# Fitting a minibinder to a Planococcus thioredoxin

The binder covers a patch of loops, bordered by helix and strand, on a thiol-disulfide isomerase/thioredoxin from Planococcus. The surface mixes aromatic side chains, arginines and exposed backbone. All structures and binding effects here are computed, and only experiments could confirm them.

Target sequence: MKSKGVVFVQQLATMDEVKLFEASPDLNFLYVLTTGCGVCHALLPQIEEVFAEYPNIQTRQVNAADISELAGHLSIFTAPVLILFSDGKEILREARFVHIDEFDQKIAKIYKGFYS

Starting 94-residue minibinder: HLSEEERRLLEEFREKAENLPPEMRRFLEEIVRIIRESRSEEEAFRAMREAARDFYRRYKGSGLRRKIGRFFIENNDFWDDLIDLFLELHRRRR

The two are predicted to dock like this:
């Protein structure tokens, strides 16, 4: 669904949904946050703006406090964590204080290589 | 020599870890050491992931992977403060 050019990052609620999303073909982006993380909530709109320019990348978010197995499964130590998967393999990971312009440049490079 | 904030965070760690299984406490102590000794956030997280992978392989099927993951998330502010403190200390000494 298209809305004002901002990519909507849908929320995953279960470990099974996370595993299915992780294993999905092509490029898939997961935004991991936790309850009470101000940085996570402040960063999310900027991440949504980045991914508006890359419509072929599926995007989802997940609250690590809602899924007890998640942090162990993904080796998460502090939030936020930004993970890009390619055909089920983690190919990019950023944590905590993300420089949005540098992150965008990394995504652009990967996107171009994957879809050009 | 330890600053007051450094002593507070390490004491807080000892309190949070007091009643944990010994193998989990030892792993978390290793994570604290990695954070204290790392020169950058990237170096710290790379070493922490490697240590976690080794620990989870060693204790596969014990339920400790879930417990450790939950411990990090439940104490996010503590770990965030610890990482900030020691990365700042390294910048000042360089």
């Amino acid at each position: 669904m298209k809305s004002k050019g901002v990519v909507f990052v849908q929320q995953l609620a279960t470990m099974d949904e996370v595993k299915l999303f992780e294993a999905s073909p092509d490029l898939n982006f997961l935004y991991v946050l936790t309850t009470g993380c101000g940085v996570c909530h402040a960063l999310l709109p900027q991440i949504e703006e980045v991914f508006a320019e890359y419509p072929n990348i599926q995007t989802r978010q997940v609250n690590a406090a809602d899924i007890s197995e998640l942090a162990g499964h993904l080796s998460i130590f502090t939030a936020p964590v930004l993970i890009l998967f390619s055909d089920g393999k983690e190919i990019l990971r950023e944590a905590r204080f993300v420089h949005i312009d540098e992150f965008d440049q990394k995504i652009a490079k990967i996107y171009k290589g994957f879809y050009s | 020599h330890l600053s007051e904030e450094e002593r507070r965070l390490l004491e807080e760690f000892r309190e949070k870890a007091e009643n944990l299984p010994p193998e989990m406490r030892r792993f978390l102590e290793e994570i604290v050491r990695i954070i204290r000794e790392s020169r950058s956030e990237e170096e710290a997280f790379r070493a922490m992931r490697e240590a976690a992978r080794d620990f989870y392989r060693r204790y596969k099927g014990s339920g400790l992977r879930r417990k450790i993951g939950r411990f990090f998330i439940e104490n996010n502010d503590f770990w965030d403060d610890l990482i900030d403190l020691f990365l700042e200390l390294h910048r000042r000494r360089r």

Each mutant is compared with the template, the best design so far. Swapped residues belong to the binder, and the partners they touch belong to the target.

## Helices 3 and 4 across the target's loops

Problem. Arg49 touches Phe77 and Arg93 and pairs with Glu90, Arg65 touches Gly72, Phe72 touches Phe77, and Asp77 has no steady partner. After Arg49→Tyr, Arg65→Tyr, Phe72→Tyr and Asp77→Glu, how well does the binder bind?

Solution. Far better, by prediction, and this becomes the template. Tyr49 lies against Ser75 and Arg93, while Glu77 grazes Gly36. Tyr65 hydrogen-bonds to the backbone of His73, and Tyr72 to that of Thr78 and Ala79. Those bonds and relief of arginine–arginine repulsion plausibly share the credit.

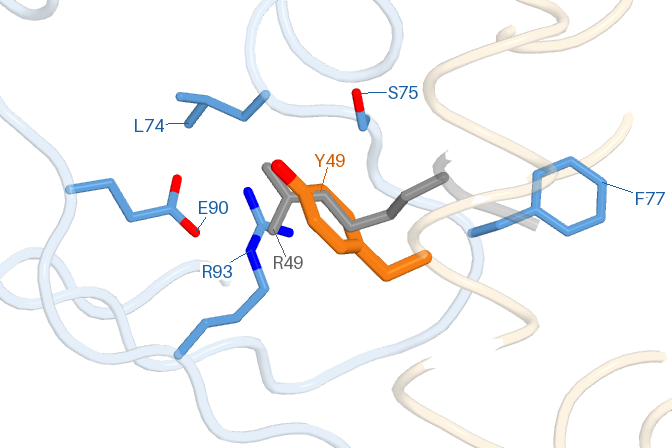
Arg49→Tyr near target Ser75, Glu90 and Arg93, with the old side chain gray, the new one orange and target residues blue. In every panel, a dashed line is a polar contact in that particular model; the description keeps to bonds found in a majority of the models.

Problem. Glu41 touches Phe97, Ile73 touches Ala64 and Ala65, Glu77 grazes Gly36, and Asp80 bonds to Thr78 and Arg96. What follows from Glu41→Asp, Ile73→Tyr, Glu77→Arg and Asp80→Glu?

Solution. Predicted binding becomes much weaker. Glu80 keeps its bonds, but Asp41 only brushes Phe97, Tyr73 loses Ala64 and Arg77 finds no partner. Thinner packing may outweigh the preserved salt bridge.

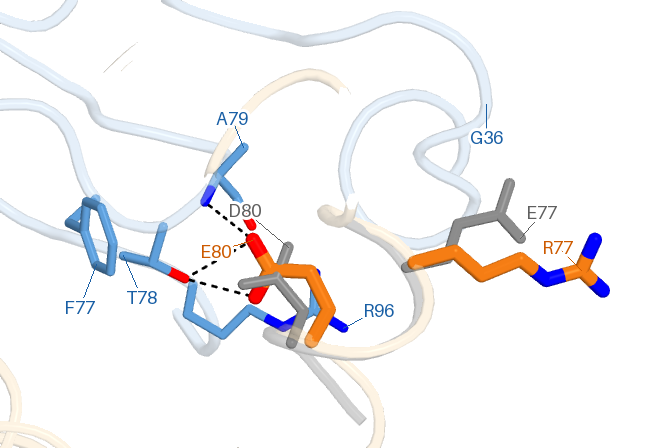
Asp80→Glu and Glu77→Arg beside target Gly36, Thr78 and Arg96.

Problem. Phe27, in helix 2, rests on Phe77, while Asp84 pairs with Arg96 and touches Phe97. Do Phe27→Met and Asp84→Met impair binding?

Solution. Yes, severely in the model. Met27 loses Phe77, and neutral Met84 keeps only Phe97. Losing an aromatic contact and a charge pair together probably hurts.

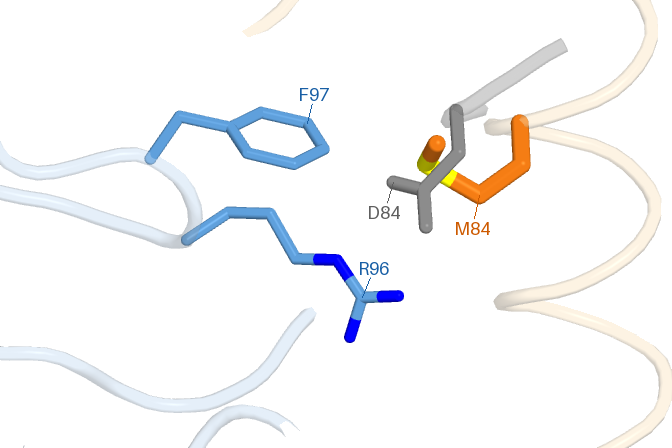
Asp84→Met beside target Arg96 and Phe97.

Problem. Tyr49 lies against Ser75 and Arg93, Tyr72 bonds to the Thr78–Ala79 backbone, and Asp80 and Asp84 pair with Arg96. Does binding get worse or better with Tyr49→His, Tyr72→Phe, Asp80→Ala and Asp84→Glu?

Solution. Worse, the prediction says. His49 hydrogen-bonds to Arg93, but both Arg96 salt bridges vanish. Phe72, lacking a hydroxyl, loses the backbone bonds, which likely contributes.

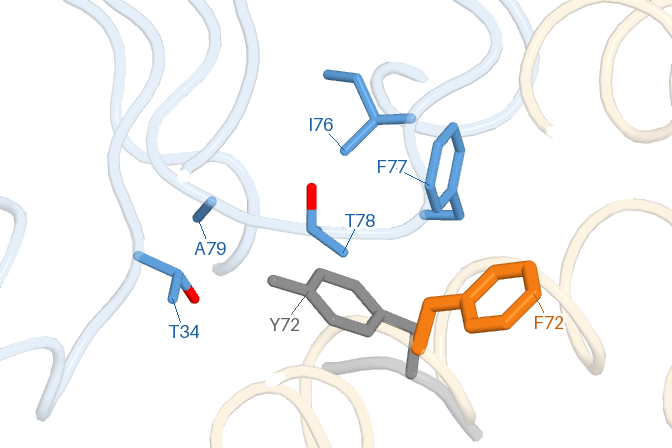
Tyr72→Phe beside target Thr34 and the Ile76–Ala79 loop.

## Around target Ser75 and Thr78

Problem. Met48 grazes Phe77, Tyr49 touches Ser75 and Arg93, Arg53 grazes Ser75, and Asn76 grazes Thr34 and Thr35. How does the binder fare after Met48→Gly, Tyr49→His, Arg53→Asn and Asn76→Leu?

Solution. Far less well, with no reliable complex predicted. New contacts cannot be read, though glycine may destabilize helix 3.

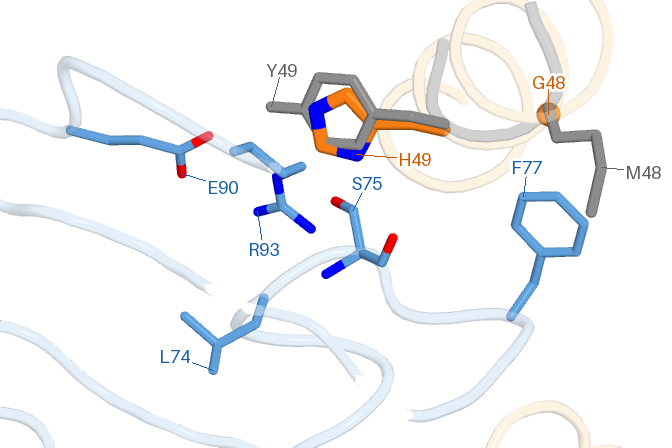
Tyr49→His and Met48→Gly near target Ser75, Phe77 and Arg93.

Problem. Glu41 touches Phe97, and Phe45 covers Thr78 and Ala95–Phe97. Tyr56 and Tyr65 flank Gly72, bonding to the backbone of Ile76 and His73 respectively. What do Glu41→Leu, Phe45→Asp, Tyr56→Ser and Tyr65→Arg do?

Solution. Modelled binding weakens greatly, and the binder's placement becomes uncertain. Replacing three rings with polar groups probably strips away too much packing.

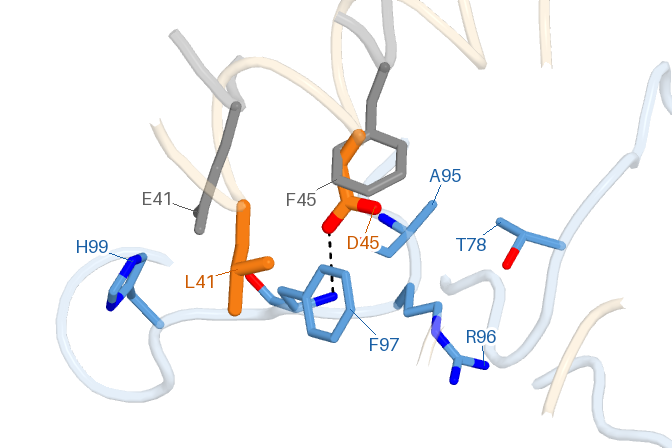
Phe45→Asp and Glu41→Leu near target Thr78, Arg96 and Phe97.

Problem. Tyr56 and Tyr65 bond to target backbone, Ile73 touches Ala64 and Ala65, and Asp80 bonds to Thr78 and Arg96. Is binding impaired by Tyr56→Trp, Tyr65→Asn, Ile73→Tyr and Asp80→Gln?

Solution. Yes, heavily by prediction, and no trustworthy arrangement emerges. The larger rings at 56 and 73 may fit poorly, but neither is tested alone.

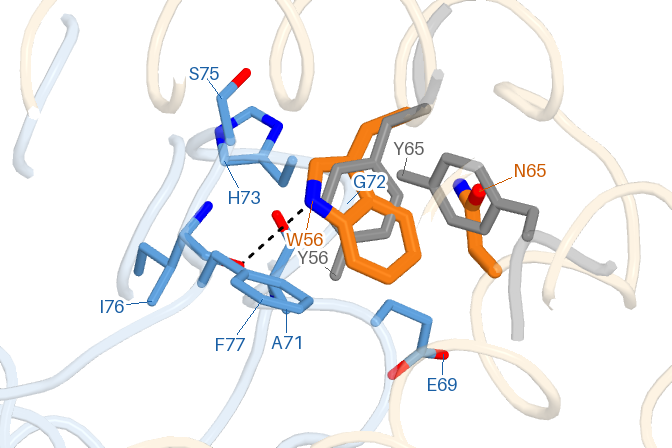
Tyr56→Trp and Tyr65→Asn around target Gly72, His73 and Ile76.

Problem. Glu77 grazes Gly36, and Ile83 grazes Phe77 and Thr78. Which way does binding move with Glu77→Thr and Ile83→Phe?

Solution. Toward much worse, the model suggests. Thr77 still grazes Gly36, Phe83 has no steady partner, and binder Tyr56 loses its backbone bond. A bulky ring at 83 may disturb the helices' seating.

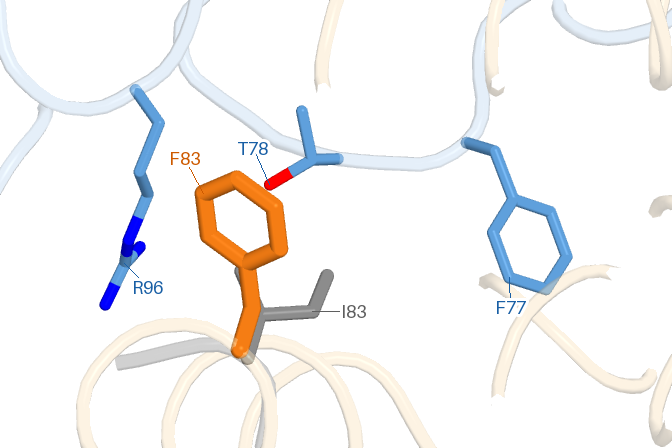
Ile83→Phe near target Phe77, Thr78 and Arg96.

## Target Phe77 and the Arg96–Phe97 edge

Problem. Ile68, Trp79 and, lightly, Phe71 touch Phe77. Trp79 also bonds to its backbone, and Asp80 to Thr78 and Arg96. How well does the binder bind after Ile68→Leu, Phe71→Leu, Trp79→Phe and Asp80→Ala?

Solution. Probably about as well as before, by prediction, so the template stays. Leu68 and Phe79 still touch Phe77, though the polar bonds from 79 and 80 disappear. Those bonds seem dispensable while this greasy packing survives.

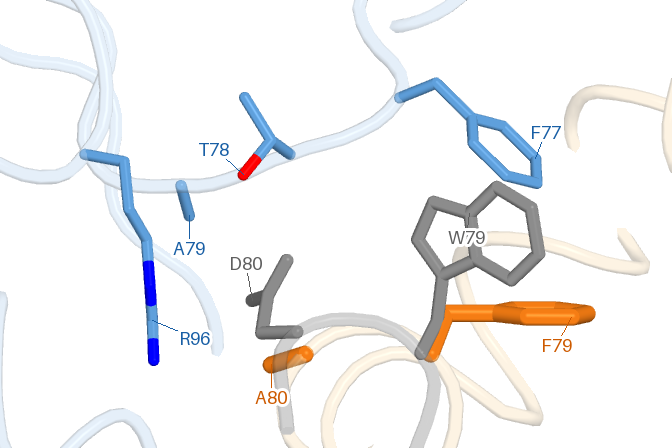
Asp80→Ala and Trp79→Phe beside target Phe77, Thr78 and Arg96.

Problem. Phe27 touches Phe77, Tyr56 bonds to the Ile76 backbone, Ile73 touches Ala64 and Ala65, and Leu87 touches Phe97. What is the consequence of Phe27→Val, Tyr56→Met, Ile73→Leu and Leu87→Met?

Solution. Computed binding becomes far weaker, with no dependable docking. All the replacements are hydrophobic, so shape and the Tyr56 hydroxyl may matter beyond greasiness.

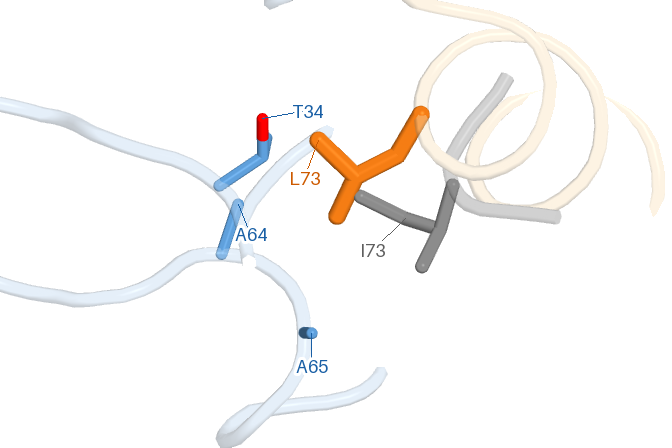
Ile73→Leu near target Thr34, Ala64 and Ala65, with the mutant laid onto the template's pose.

Problem. Phe45 covers Thr78 and Ala95–Phe97, while Ala52 grazes Ser75 and Phe77. Do Phe45→Met and Ala52→Thr impair binding?

Solution. Not at all. Predicted binding improves, and this becomes the template. Met45 touches Ala95 and Phe97, Thr52 settles against Ser75 and Phe77, and binder Ile83 reaches Phe97. Threonine probably fills a gap, while flexible methionine may let neighbors settle.

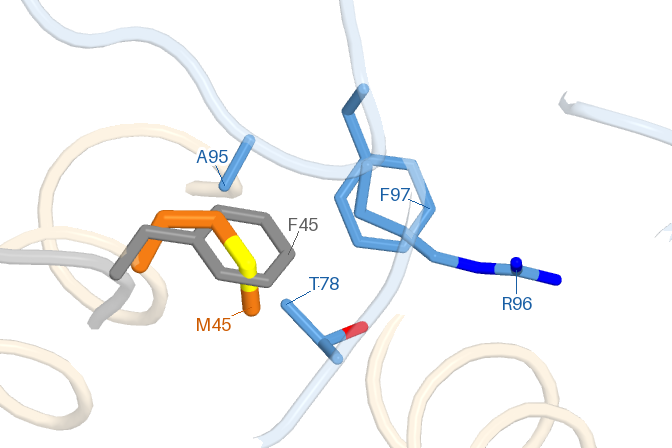
Phe45→Met near target Thr78, Ala95, Arg96 and Phe97.

Problem. Tyr49 touches Ser75 and Arg93. Tyr72 spans Thr34 and Ile76–Thr78 and bonds to the Ala79 backbone. Is binding worse or better with Tyr49→Phe and Tyr72→Leu?

Solution. Much worse in the model. Phe49 keeps its partners, whereas Leu72 retains only Phe77. That points toward position 72, without isolating it.

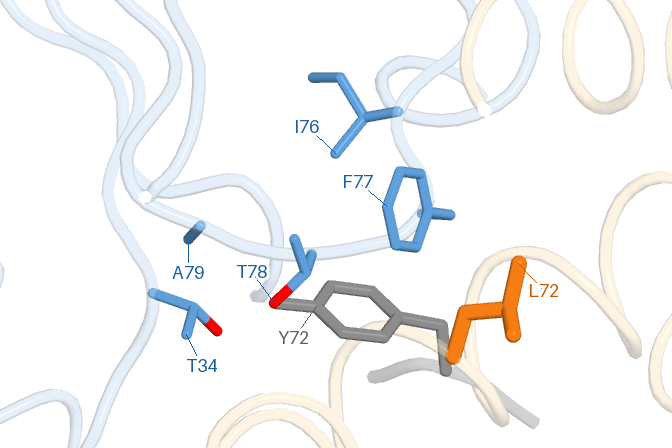
Tyr72→Leu beside target Thr34 and the Ile76–Ala79 loop.

## The rim and the central loop

Problem. Arg53 grazes Ser75, and Arg66 pairs with Glu69. How does the binder do after Arg53→Ile and Arg66→Lys?

Solution. Far less well, by prediction. Ile53 still grazes Ser75, Lys66 forms no salt bridge, and binder Leu28, Met45 and Met48 lose packing. These small rim changes do not readily explain so large a drop.

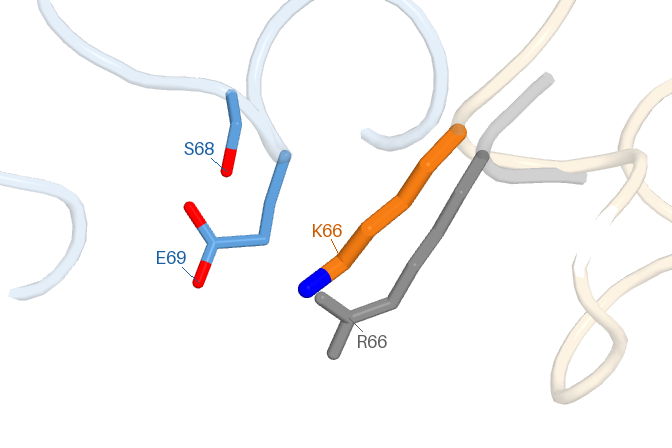
Arg66→Lys near target Ser68 and Glu69.

Problem. Tyr49 touches Ser75 and Arg93, Arg66 pairs with Glu69, and Ile68 and, lightly, Phe71 touch Phe77. What results from Tyr49→Lys, Arg66→Asp, Ile68→Tyr and Phe71→Leu?

Solution. Much weaker predicted binding, without a credible complex. Lys49 could repel Arg93, and Asp66 could repel Glu69.

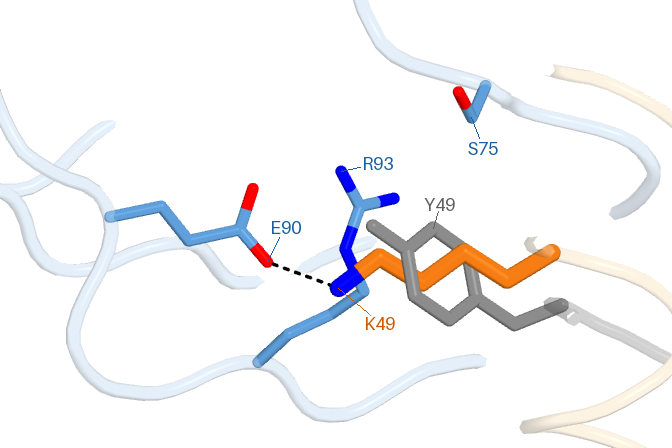
Tyr49→Lys near target Ser75, Glu90 and Arg93.

Problem. Leu28, Tyr72 and Trp79 surround Phe77, the latter two also bonding to loop backbone, and Glu77 touches Gly36. Is binding impaired by Leu28→Val, Tyr72→Ala, Glu77→His and Trp79→Leu?

Solution. Yes, the model finds it impaired. Val28 and His77 lose contact. Ala72 and Leu79 still reach Phe77, but their side chains cannot hydrogen-bond, which likely loosens the hold on the loop.

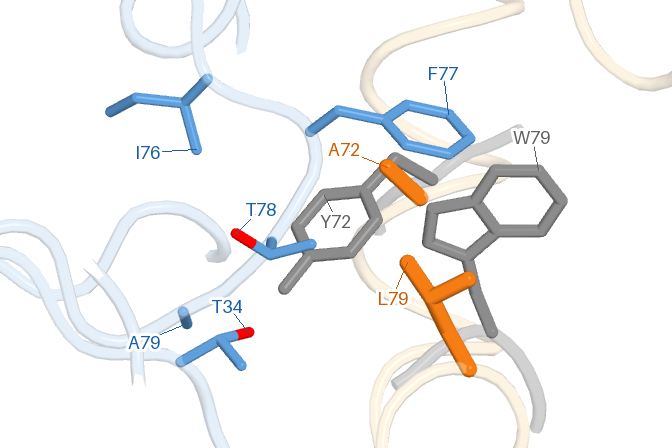
Tyr72→Ala and Trp79→Leu around target Phe77, Thr78 and Ala79.

Problem. Leu28 and Trp79 touch Phe77, Asp84 meets Arg96 and Phe97, and Glu88 has no steady partner. Do Leu28→Ile, Trp79→Phe, Asp84→Glu and Glu88→Asp help or hurt?

Solution. They are predicted to hurt badly. Glu84 keeps its partners, but Ile28 and Phe79 both lose Phe77. Phe79 held that contact in an earlier mutant, so its fit probably depends on its neighbors.

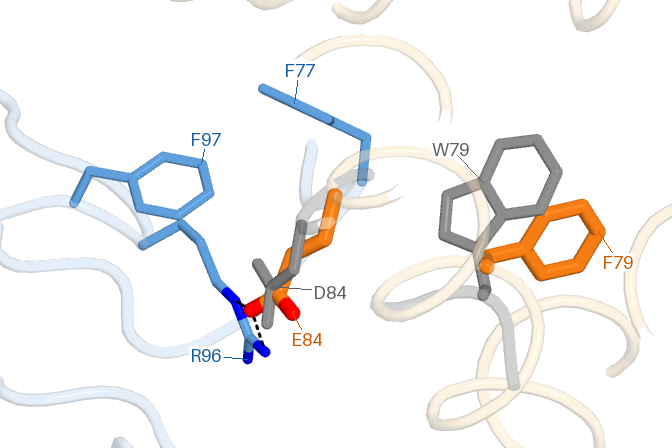
Asp84→Glu and Trp79→Phe near target Phe77, Arg96 and Phe97.

Problem. Met45 touches Ala95 and Phe97, and Tyr49 touches Ser75 and Arg93. How well does the binder bind after Met45→Ile and Tyr49→Glu?

Solution. Far less well, computationally. Ile45 loses Ala95, and Glu49 loses Ser75 without forming a salt bridge to Arg93. Reach and shape seem to count for more here than opposite charge.

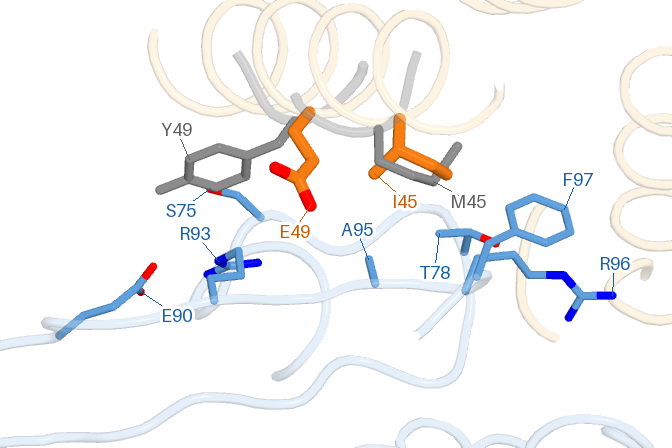
Met45→Ile and Tyr49→Glu near target Ser75, Arg93, Ala95 and Phe97.

Problem. Arg66 pairs with Glu69, while Lys16, Leu82 and Leu89 have no steady partners. What consequence do Lys16→Val, Arg66→Tyr, Leu82→Val and Leu89→Ile have?

Solution. Predicted binding becomes stronger, and this becomes the template. None of the new residues steadily touches the target. Binder Glu42 gains a salt bridge to Lys106 but also nears like-charged Glu94, and binder Tyr65 loses its backbone bond. The contacts leave the gain unexplained.

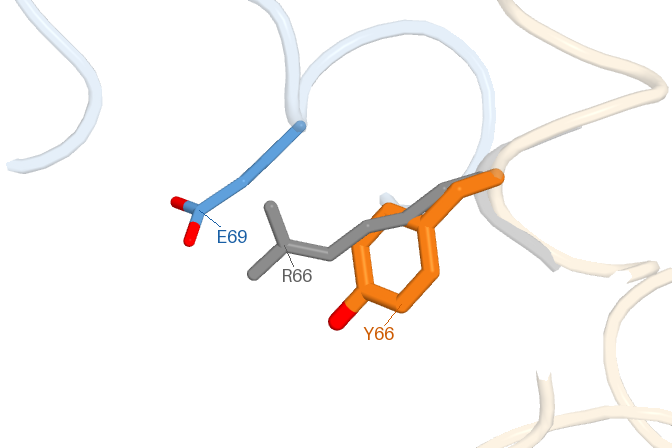
Arg66→Tyr near target Glu69.

## The whole interface

That last template is the best design overall, predicted to bind far better than the start, with a confidently modelled interface.

Final sequence: HLSEEERRLLEEFREVAENLPPEMRRFLEEIVRIIRESRSEEEAMRAMYEATRDFYRRYKGSGLYYKIGRFYIENNEFWDDVIDLFLEIHRRRR

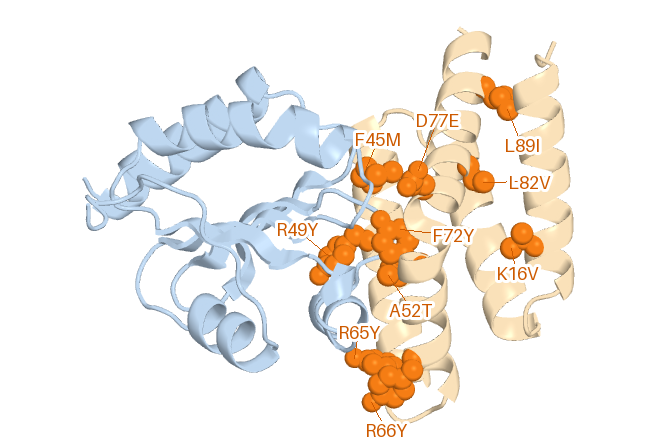
The final complex, with the target pale blue, the binder pale orange and side chains that differ from the start as orange spheres.

The predictions favor enclosing target Phe77 with well-fitted hydrophobic side chains: binder Phe27, Leu28, Met48, Ile68 and Trp79, with a small threonine at 52. They favor tyrosines at binder 56 and 72 to bond with the loop's backbone, and at 49 and 65 to cover target Arg93 and Gly72. On the flanks, binder Ile73 suits target Ala64 and Ala65, while binder Met45 and Leu87 suit target Phe97. Binder Asp84 pairs with target Arg96, whereas the salt bridges from binder 66 and 80 appear expendable.

The predictions disfavor charge at binder 49, large rings at 73 or 83, shrinking 27 or 28, and replacing the tyrosines at 56 or 72. Because every mutant combines swaps, each single-position preference remains an inference.